# Shaping a minibinder against a Coriobacteriia phosphatase

The target is a phosphatase from Coriobacteriia, possibly a single domain of the full protein.

Target sequence: MTKLIDYLAEPETAVVFDIDGVLCVYEFGDLSHSACPDDDWESYVVNQRPYDSALPVPVLQRFIQEKGPDRVFACSVAEDYEASGKLAFVTRHYGIPADHVRLVSSKPEKRAFLEELRDGLGLPEQRVALVEDTVKTLDALSDGSAFTTVHVTSFFA

Starting binder, 78 residues: GETAIVEYDGKEYELPIKSMDPESDVLINVYEVDGIVITLALPVDEDGKIIKDRNAVIITDKDVNILEQELNGIEIVN

Predicted structure:
């Protein structure tokens, strides 16, 4: 394990995971986010229910299991029709409590959630971490804050 | 779609590659095959194309060690 993963594992550190591309990495068929027009995505999610059959990432399951649920959260951009599937997925596979999951309308709204955690838990900003698969999202968070930014590939080092 | 031909523990696996997010820097896929769980992480460019001159990462639930393989040595088929 790296120094960063050890830091994230410390009991005081709050870790916020993205769902799509981080906790939930497998999408089925030609209607995945990367291959599907936006107007087909709702039909795919409603009818094929990809979050029911998606697989978790075992290295993240192990980390979360060892850290325990108290300081583990999820934050995801989600449409209304995605919400129940995403919530059920992370609760079922990772044991993340439902009240630790925040669904937002846009990526910039994730910052507000991290600020809520900072204030609610009484933590310095560097003790609140965001785990993402997109450098652009992490760079945007780093601008004007000291929140810890983590690319998901740090768990594979 | 593309398929990775991956060798693990003397055995060859055909692992279909699926995209998750076009803005992602990494393509992560998880497979349940032959009683093991394989996680395959592939570096991708901004168009979602696999970057062949980098390493793939292979992790299984049966091995605590992370295996890196040069993508030049992993067969990617259509």
């Amino acid at each position: 394990m790296t120094k960063l993963i050890d830091y994230l594992a410390e009991p005081e550190t709050a870790v916020v995971f993205d769902i799509d591309g981080v906790l939930c990495v497998y999408e089925f068929g030609d209607l995945s986010h990367s291959a599907c027009p936006d107007d087909d995505w709702e039909s795919y999610v409603v009818n094929q229910r990809p979050y029911d059959s998606a697989l978790p990432v075992p290295v993240l399951q192990r980390f979360i299991q060892e850290k325990g649920p108290d300081r583990v959260f999820a934050c995801s951009v989600a449409e209304d029709y995605e919400a129940s599937g995403k919530l059920a997925f992370v609760t079922r596979h990772y044991g993340i409590p439902a009240d630790h999951v925040r669904l937002v309308s846009s990526k910039p709204e994730k910052r507000a959630f991290l600020e809520e955690l900072r204030d609610g838990l009484g933590l310095p900003e560097q003790r609140v971490a965001l785990v993402e698969d997109t450098v652009k999202t992490l760079d945007a968070l780093s601008d004007g804050s000291a929140f810890t930014t983590v690319h998901v590939t740090s768990f594979f080092a | 779609g593309e398929t990775a031909i991956v060798e693990y523990d003397g055995k060859e696996y055909e692992l279909p590659i699926k995209s998750m997010d076009p803005e992602s820097d990494v393509l992560i896929n998880v497979y349940e095959v032959d009683g093991i769980v394989i996680t395959l992480a592939l570096p991708v460019d901004e168009d979602g194309k696999i970057i062949k001159d980098r390493n793939a990462v292979i992790i299984t639930d049966k091995d605590v060690n992370i295996l890196e393989q040069e993508l030049n040595g992993i067969e990617i088929v259509n």

The target's site combines a nonpolar surface, including Val25, Leu55, Pro58, Val152 and Phe156, with polar residues such as Ser34, Arg62 and Asp133. The binder meets it with strands and loops. All structures here are predicted, and every verdict on binding is computed from them rather than measured.

Each step alters the best design so far, called the template, and is compared with it.

## 1. p.Lys18Pro, p.Ser19Ile and p.Ala41Val

Together, p.Lys18Pro, p.Ser19Ile and p.Ala41Val are expected to enhance affinity. In a binder loop, Ile19 rests against target Ala35, where serine only grazes Ser32 and Ser34. Pro18 keeps just a faint contact with target Glu27, and Val41, on strand 4, meets target Phe156 as alanine does.

The added nonpolar contact at position 19 may help, but no single change can take the credit. All three enter the template.

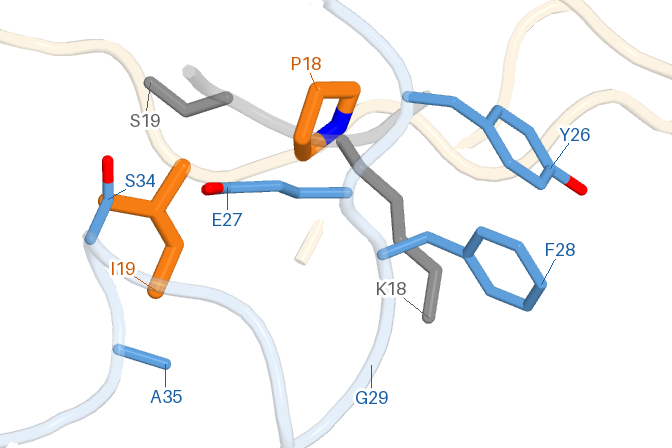
The p.Ser19Ile and p.Lys18Pro changes, with old side chains in gray, new ones in orange, and target residues including Glu27, Ser34 and Ala35 in blue. Throughout, dashed lines are the polar contacts of just the one model drawn; some don't hold up in repeat predictions, and the text doesn't count them.

## 2. p.Asp21Ile, p.Val26Ile and p.Glu32Asn

Combining p.Asp21Ile, p.Val26Ile and p.Glu32Asn is predicted to weaken binding. The binder's loop residue Ile21 gains contact with target His33, while strand 3 positions 26 and 32 keep their partners. Elsewhere, binder Glu23 loses its salt bridge to target Lys107, and binder Thr39 leaves target Phe156. These indirect losses may outweigh the gain, and the template stays.

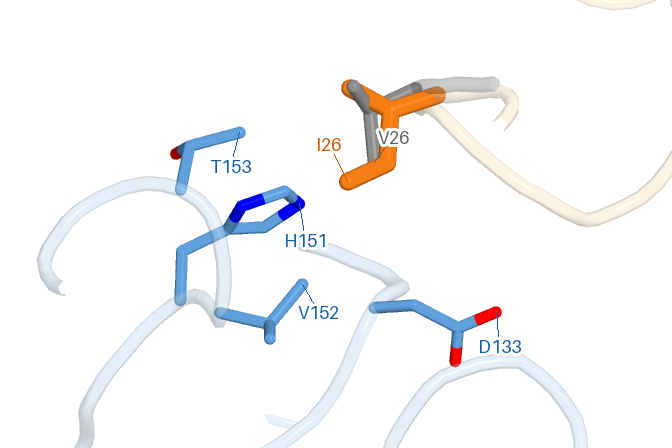
The p.Val26Ile change beside target Asp133, His151, Val152 and Thr153.

## 3. p.Met20Tyr

The single change p.Met20Tyr is expected to reduce affinity sharply. In the template, this loop methionine has no consistent target partner, and with tyrosine the binder cannot be placed reliably. A rigid ring may fit poorly where a flexible chain sits, but the contacts offer no explanation. Methionine is kept.

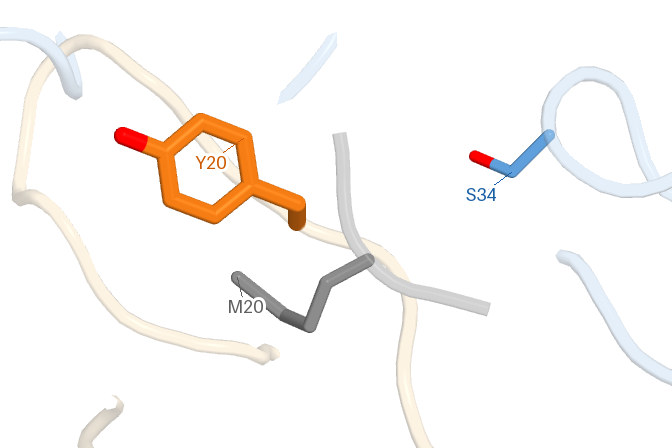
The p.Met20Tyr variant overlaid on the template's pose, near target Ser34.

## 4. p.Tyr31Thr

With p.Tyr31Thr, binding is predicted to weaken. Either residue at this strand 3 position only brushes target Leu55. However, binder Val30 loses contact with target Pro58, and binder Thr39 with target Phe156. Tyrosine may therefore help position the sheet's other side chains, and it stays.

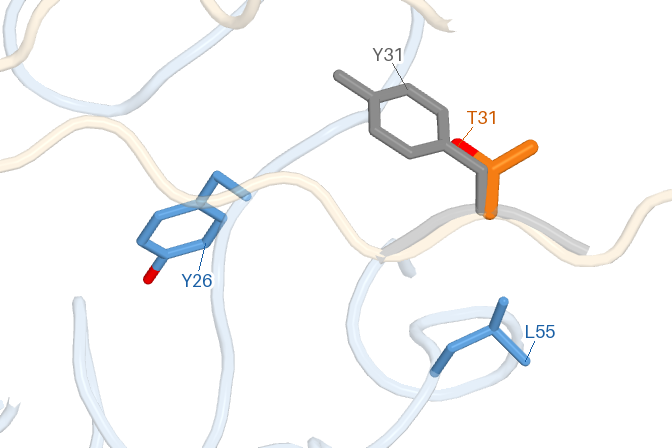
The p.Tyr31Thr change near target Tyr26 and Leu55.

## 5. p.Val26Asn, p.Val30Ile and p.Val57Phe

The set p.Val26Asn, p.Val30Ile and p.Val57Phe is predicted to weaken binding greatly. On the template's strand 3, Val26 lies against target His151 and Thr153, and Val30 against target Val25, Leu55, Val57 and Pro58. The binder's own Val57, on strand 5, scarcely reaches target Phe156.

The variant yields no trustworthy complex and is dropped. Added polarity at 26 or added bulk at 30 or 57 could be responsible.

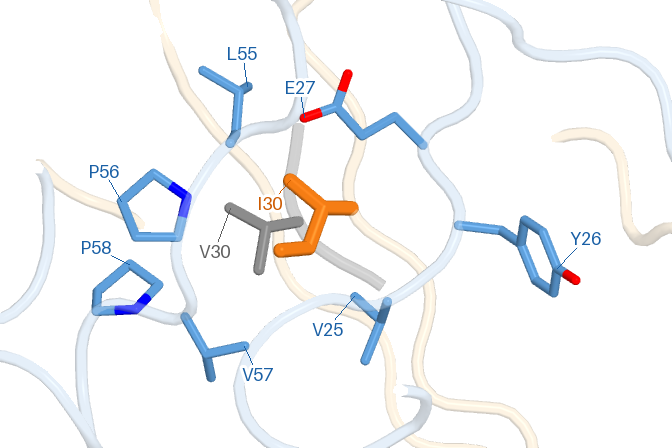
The p.Val30Ile change among target Val25, Leu55, Val57 and Pro58.

## 6. p.Leu71Gln

Introducing p.Leu71Gln is expected to enhance affinity greatly. Leucine at this strand 6 position makes no lasting target contact, whereas glutamine hydrogen-bonds to the backbone of target Phe156. An amide can engage backbone groups that leucine cannot, which plausibly suits this spot near the end of the target chain.

Binder residues 20 and 21 also gain backbone hydrogen bonds to target Ser34, and binder Ser24 bonds to the backbone of target Asp133. Although binder Thr39 and Ile59 lose contact with target Phe156, this design becomes the template.

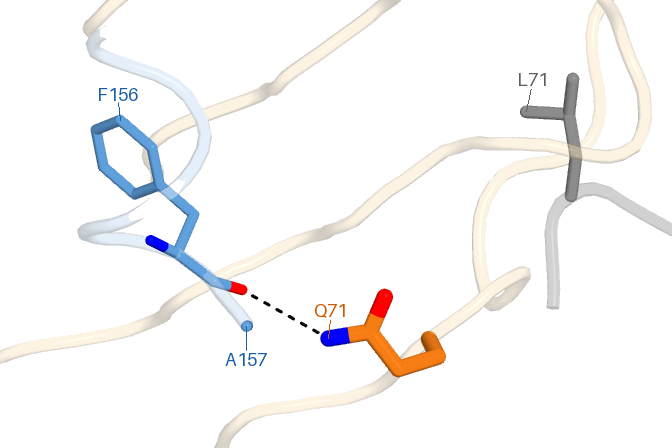
The p.Leu71Gln change beside target Phe156 and Ala157, with the old binder overlaid on the new pose.

## 7. p.Thr60Leu

The change p.Thr60Leu is predicted to weaken binding substantially. Both side chains reach from strand 5 to target Pro58, so leucine adds no partner. Binder Thr39 returns to target Phe156, but the three loop hydrogen bonds gained in step 6 disappear. The larger side chain may disturb how the binder sits, and threonine remains.

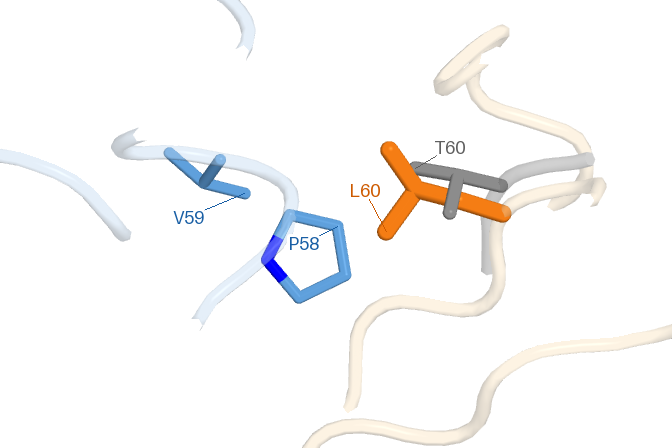
The p.Thr60Leu change next to target Pro58 and Val59.

## 8. p.Asp21Gly, p.Ala56Lys and p.Asn65Met

Applied together, p.Asp21Gly, p.Ala56Lys and p.Asn65Met are expected to leave affinity about the same. Binder Gly21 keeps the backbone bond to target Ser34 but loses the packing there. Lys56, on strand 5, leans on target Phe156 and bonds to the backbone of Ala157, while loop residue Met65 gives up a faint contact with target Arg62.

Other loop contacts come and go, so gains and losses may cancel. None of the changes is kept.

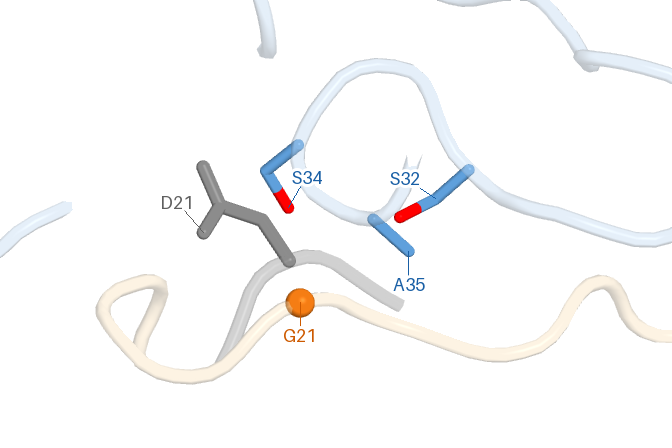
The p.Asp21Gly change near target Ser32, Ser34 and Ala35.

## 9. p.Val30Glu

For p.Val30Glu, a large drop in affinity is expected. Glutamate on strand 3 still touches target Val25, Leu55 and Pro58 but loses Val57, and binder Ile58 and Ile66 part from target Val59 and Arg62, respectively. A carboxylate probably pays heavily for shedding water in this nonpolar patch. Valine stays.

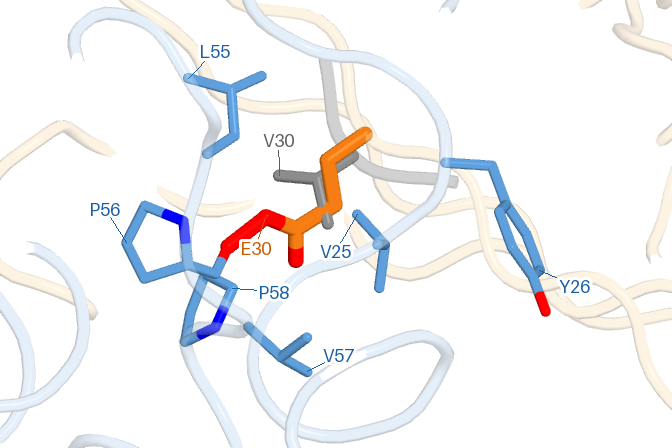
The p.Val30Glu change facing target Val25, Leu55, Val57 and Pro58.

## 10. p.Val64Trp

With p.Val64Trp, predicted binding is essentially unchanged. This loop valine contacts target Pro58, Gln61 and Arg62. Tryptophan adds target Gln65 and trades a backbone hydrogen bond to Arg62 for a bond to Gln61. The position seems to accept bulk without rewarding it, so the template stands.

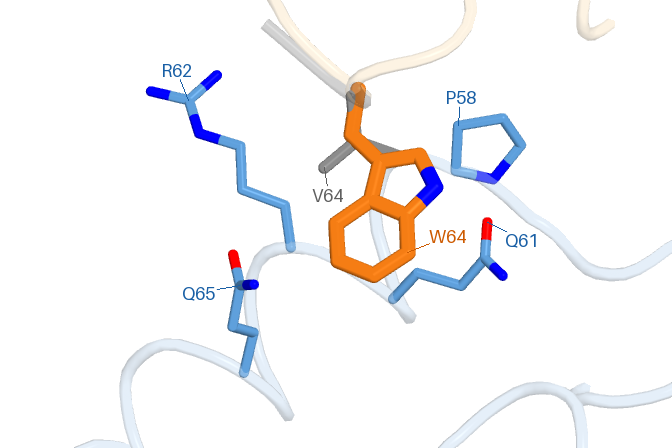
The p.Val64Trp change alongside target Pro58, Gln61, Arg62 and Gln65.

## 11. p.Pro18Lys

The reversion p.Pro18Lys is predicted to strengthen binding. Proline at this stage touches target Leu31, whereas lysine lies against target Tyr26. Binder Met20 gains contact with target Val25, although the loop loses two hydrogen bonds to target Ser34 and its packing against His151.

Removing proline's backbone constraint may let the loop settle more comfortably. Lys18 is carried forward.

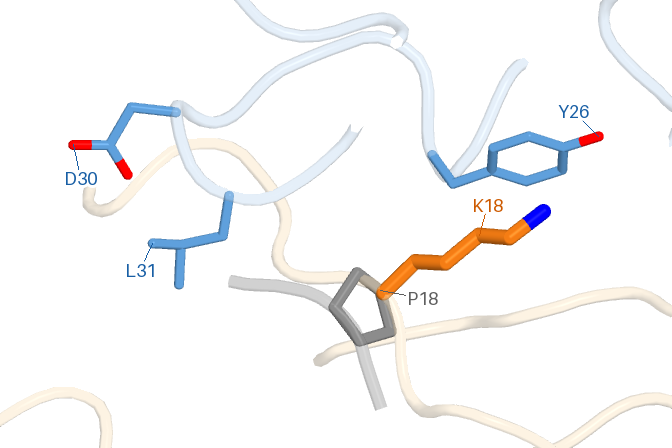
The p.Pro18Lys change near target Tyr26, Asp30 and Leu31.

## 12. p.Val41Ala

Restoring alanine through p.Val41Ala is expected to enhance affinity. Both residues touch target Phe156 from strand 4, but the smaller one may allow a closer fit. Binder Thr39 regains target Phe156, binder Gln71 reaches target Ala157, and binder Asn65 hydrogen-bonds to target Arg62, which loses a bond to binder Val64 and contact with Ile66.

Ala41 joins the template. Two changes from step 1 are now undone, showing that a favorable combination does not vouch for each member.

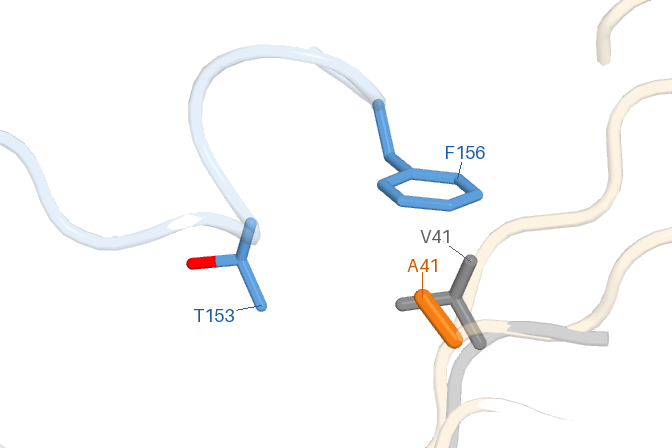
The p.Val41Ala change beside target Thr153 and Phe156.

## 13. p.Asn65Ile

The change p.Asn65Ile is expected to reduce affinity markedly. Isoleucine's side chain cannot replace the loop asparagine's hydrogen bond to target Arg62, and it finds no stable partner. The binder shifts, gaining a salt bridge to target Lys107 but losing packing contacts with target Thr134, Phe156 and Val59. Asn65 may help fix the binder's orientation, and it is retained.

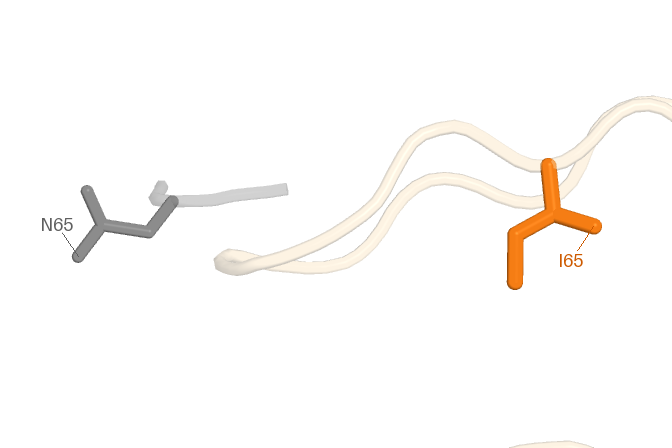
The p.Asn65Ile change, with the old binder overlaid on the new pose and no target residue close enough to draw.

## 14. p.Ser24Lys, p.Asp25Thr and p.Val30Trp

Jointly, p.Ser24Lys, p.Asp25Thr and p.Val30Trp are predicted to weaken binding severely. The template's loop residues Ser24 and Asp25 hydrogen-bond to target Asp133, and Asp25 also to the backbone of target Val135. Binder Val30 occupies the nonpolar patch.

No reliable arrangement emerges for the variant, which is discarded. Disrupted loop bonds or crowding by tryptophan could each account for this.

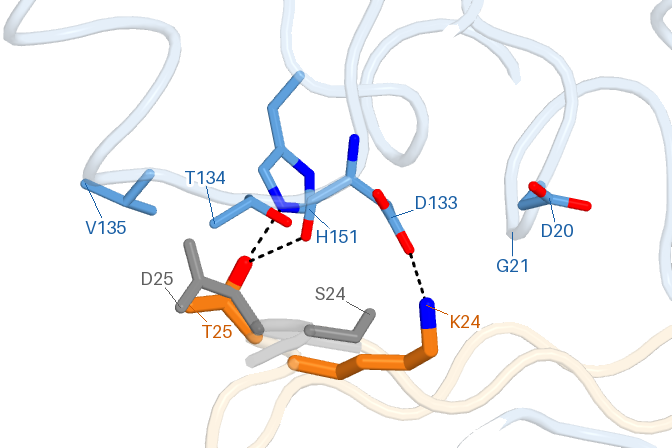
The p.Asp25Thr and p.Ser24Lys changes near target Asp133, Thr134, Val135 and His151.

## 15. p.Ile19Val, p.Ile28Glu and p.Ala41Phe

With p.Ile19Val, p.Ile28Glu and p.Ala41Phe, affinity is expected to fall steeply. In the template, the Ile19 backbone bonds to target Ser34, Ile28 on strand 3 nestles against target Val25, Val152 and Phe156, and Ala41 touches that same phenylalanine.

The variant's placement is too uncertain to interpret. A buried charge at 28 and excess bulk at 41 are plausible causes, though neither is isolated. The template holds.

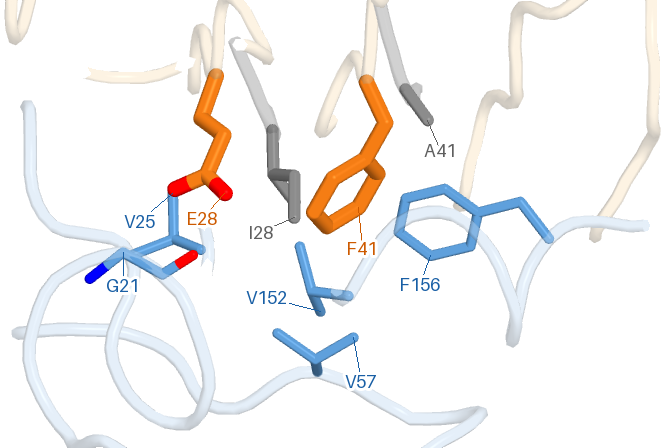
The p.Ile28Glu and p.Ala41Phe changes among target Val25, Val57, Val152 and Phe156.

## 16. p.Asn65Tyr

Making p.Asn65Tyr is predicted to weaken binding greatly. The loop's bond to target Arg62 disappears, and tyrosine holds no consistent contact. The binder moves, gaining some contacts but losing the same three packing contacts as in step 13. Tyrosine can form hydrogen bonds, so asparagine's size and geometry probably matter too. The change is not kept.

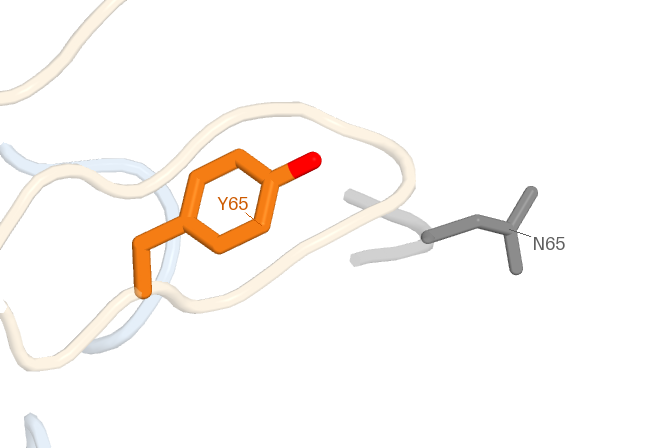
The p.Asn65Tyr change, with the old binder superposed on the new pose and no target residue within drawing range.

## 17. p.Ala56Leu

The change p.Ala56Leu is expected to reduce affinity. On strand 5, alanine only skims target Phe156, while leucine presses against both it and Thr153. Binder Val64 regains its bond to target Arg62, but binder Gln71 loses its bond to target Phe156 and its contact with Ala157. The extra packing seems to displace a more useful interaction, and alanine remains.

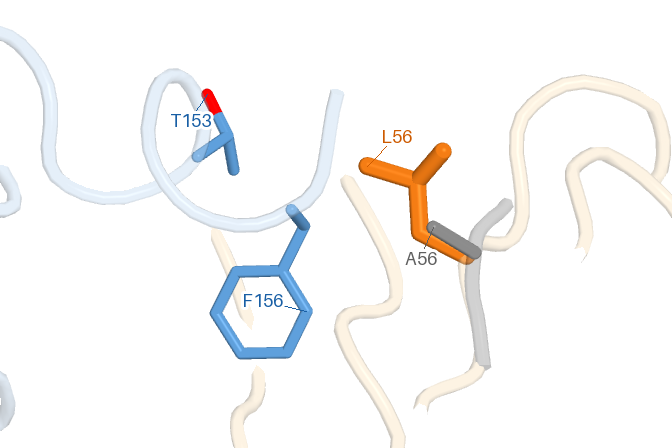
The p.Ala56Leu change next to target Thr153 and Phe156.

## 18. p.Asn65Phe

For p.Asn65Phe, much weaker binding is predicted. Phenylalanine loses the bond to target Arg62 and has no regular partner of its own. The binder shifts, and new contacts with target Leu55 and Phe156 accompany the same packing losses seen with isoleucine and tyrosine. This again suggests an orienting role for Asn65, which stays.

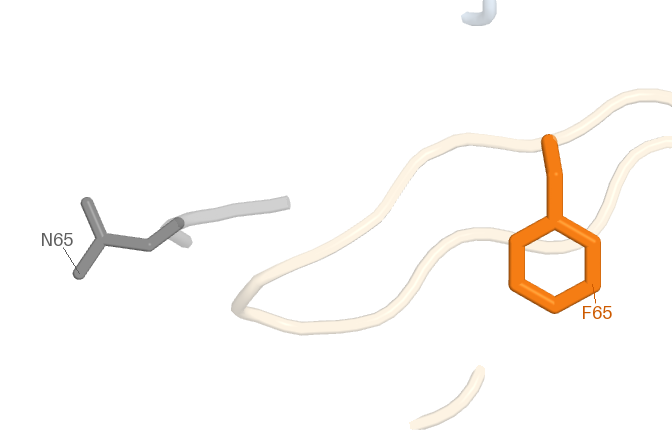
The p.Asn65Phe change, with the old binder placed on the new pose and no target residue near enough to show.

## The resulting design

The best design overall is the template from step 12: GETAIVEYDGKEYELPIKIMDPESDVLINVYEVDGIVITLALPVDEDGKIIKDRNAVIITDKDVNILEQEQNGIEIVN

It differs from the start only by p.Ser19Ile and p.Leu71Gln, yet is predicted to bind far more strongly, with a confidently modelled interface. Of the two changes, only p.Leu71Gln is tested alone.

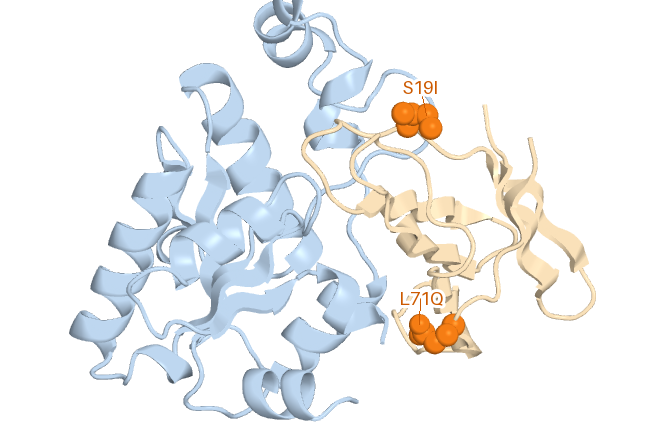
The whole final complex, with the target in pale blue, the binder in pale orange, and side chains that differ from the start as orange spheres.

## What this target wants from a binder

The predictions favor a closely fitting, largely nonpolar sheet. Binder Ile28 and Val30 cover the surface formed by target Val25, Leu55, Pro58, Val152 and Phe156, supported by binder Val26, Val37, Thr39 and Ile58. Modest size suits two further binder positions: alanine is preferred to valine at 41, and threonine to leucine at 60.

Around that sheet, they favor well-placed polar groups. The clearest are binder Gln71, bonding to the backbone of target Phe156, and binder Asn65, bonding to target Arg62. Binder Gln69 also engages the target's terminal backbone, while the binder loop holds target Ser34 through backbone groups at 19 and 21, and the Asp133 region through short polar residues at 24 and 25.

They argue against glutamate at binder position 30, tyrosine at 20, threonine at 31, proline at 18 and leucine at 56. Once Asn65 bonds to the target, bulky or nonpolar replacements there are strongly disfavored. Added contact is best judged alongside the interactions it displaces elsewhere.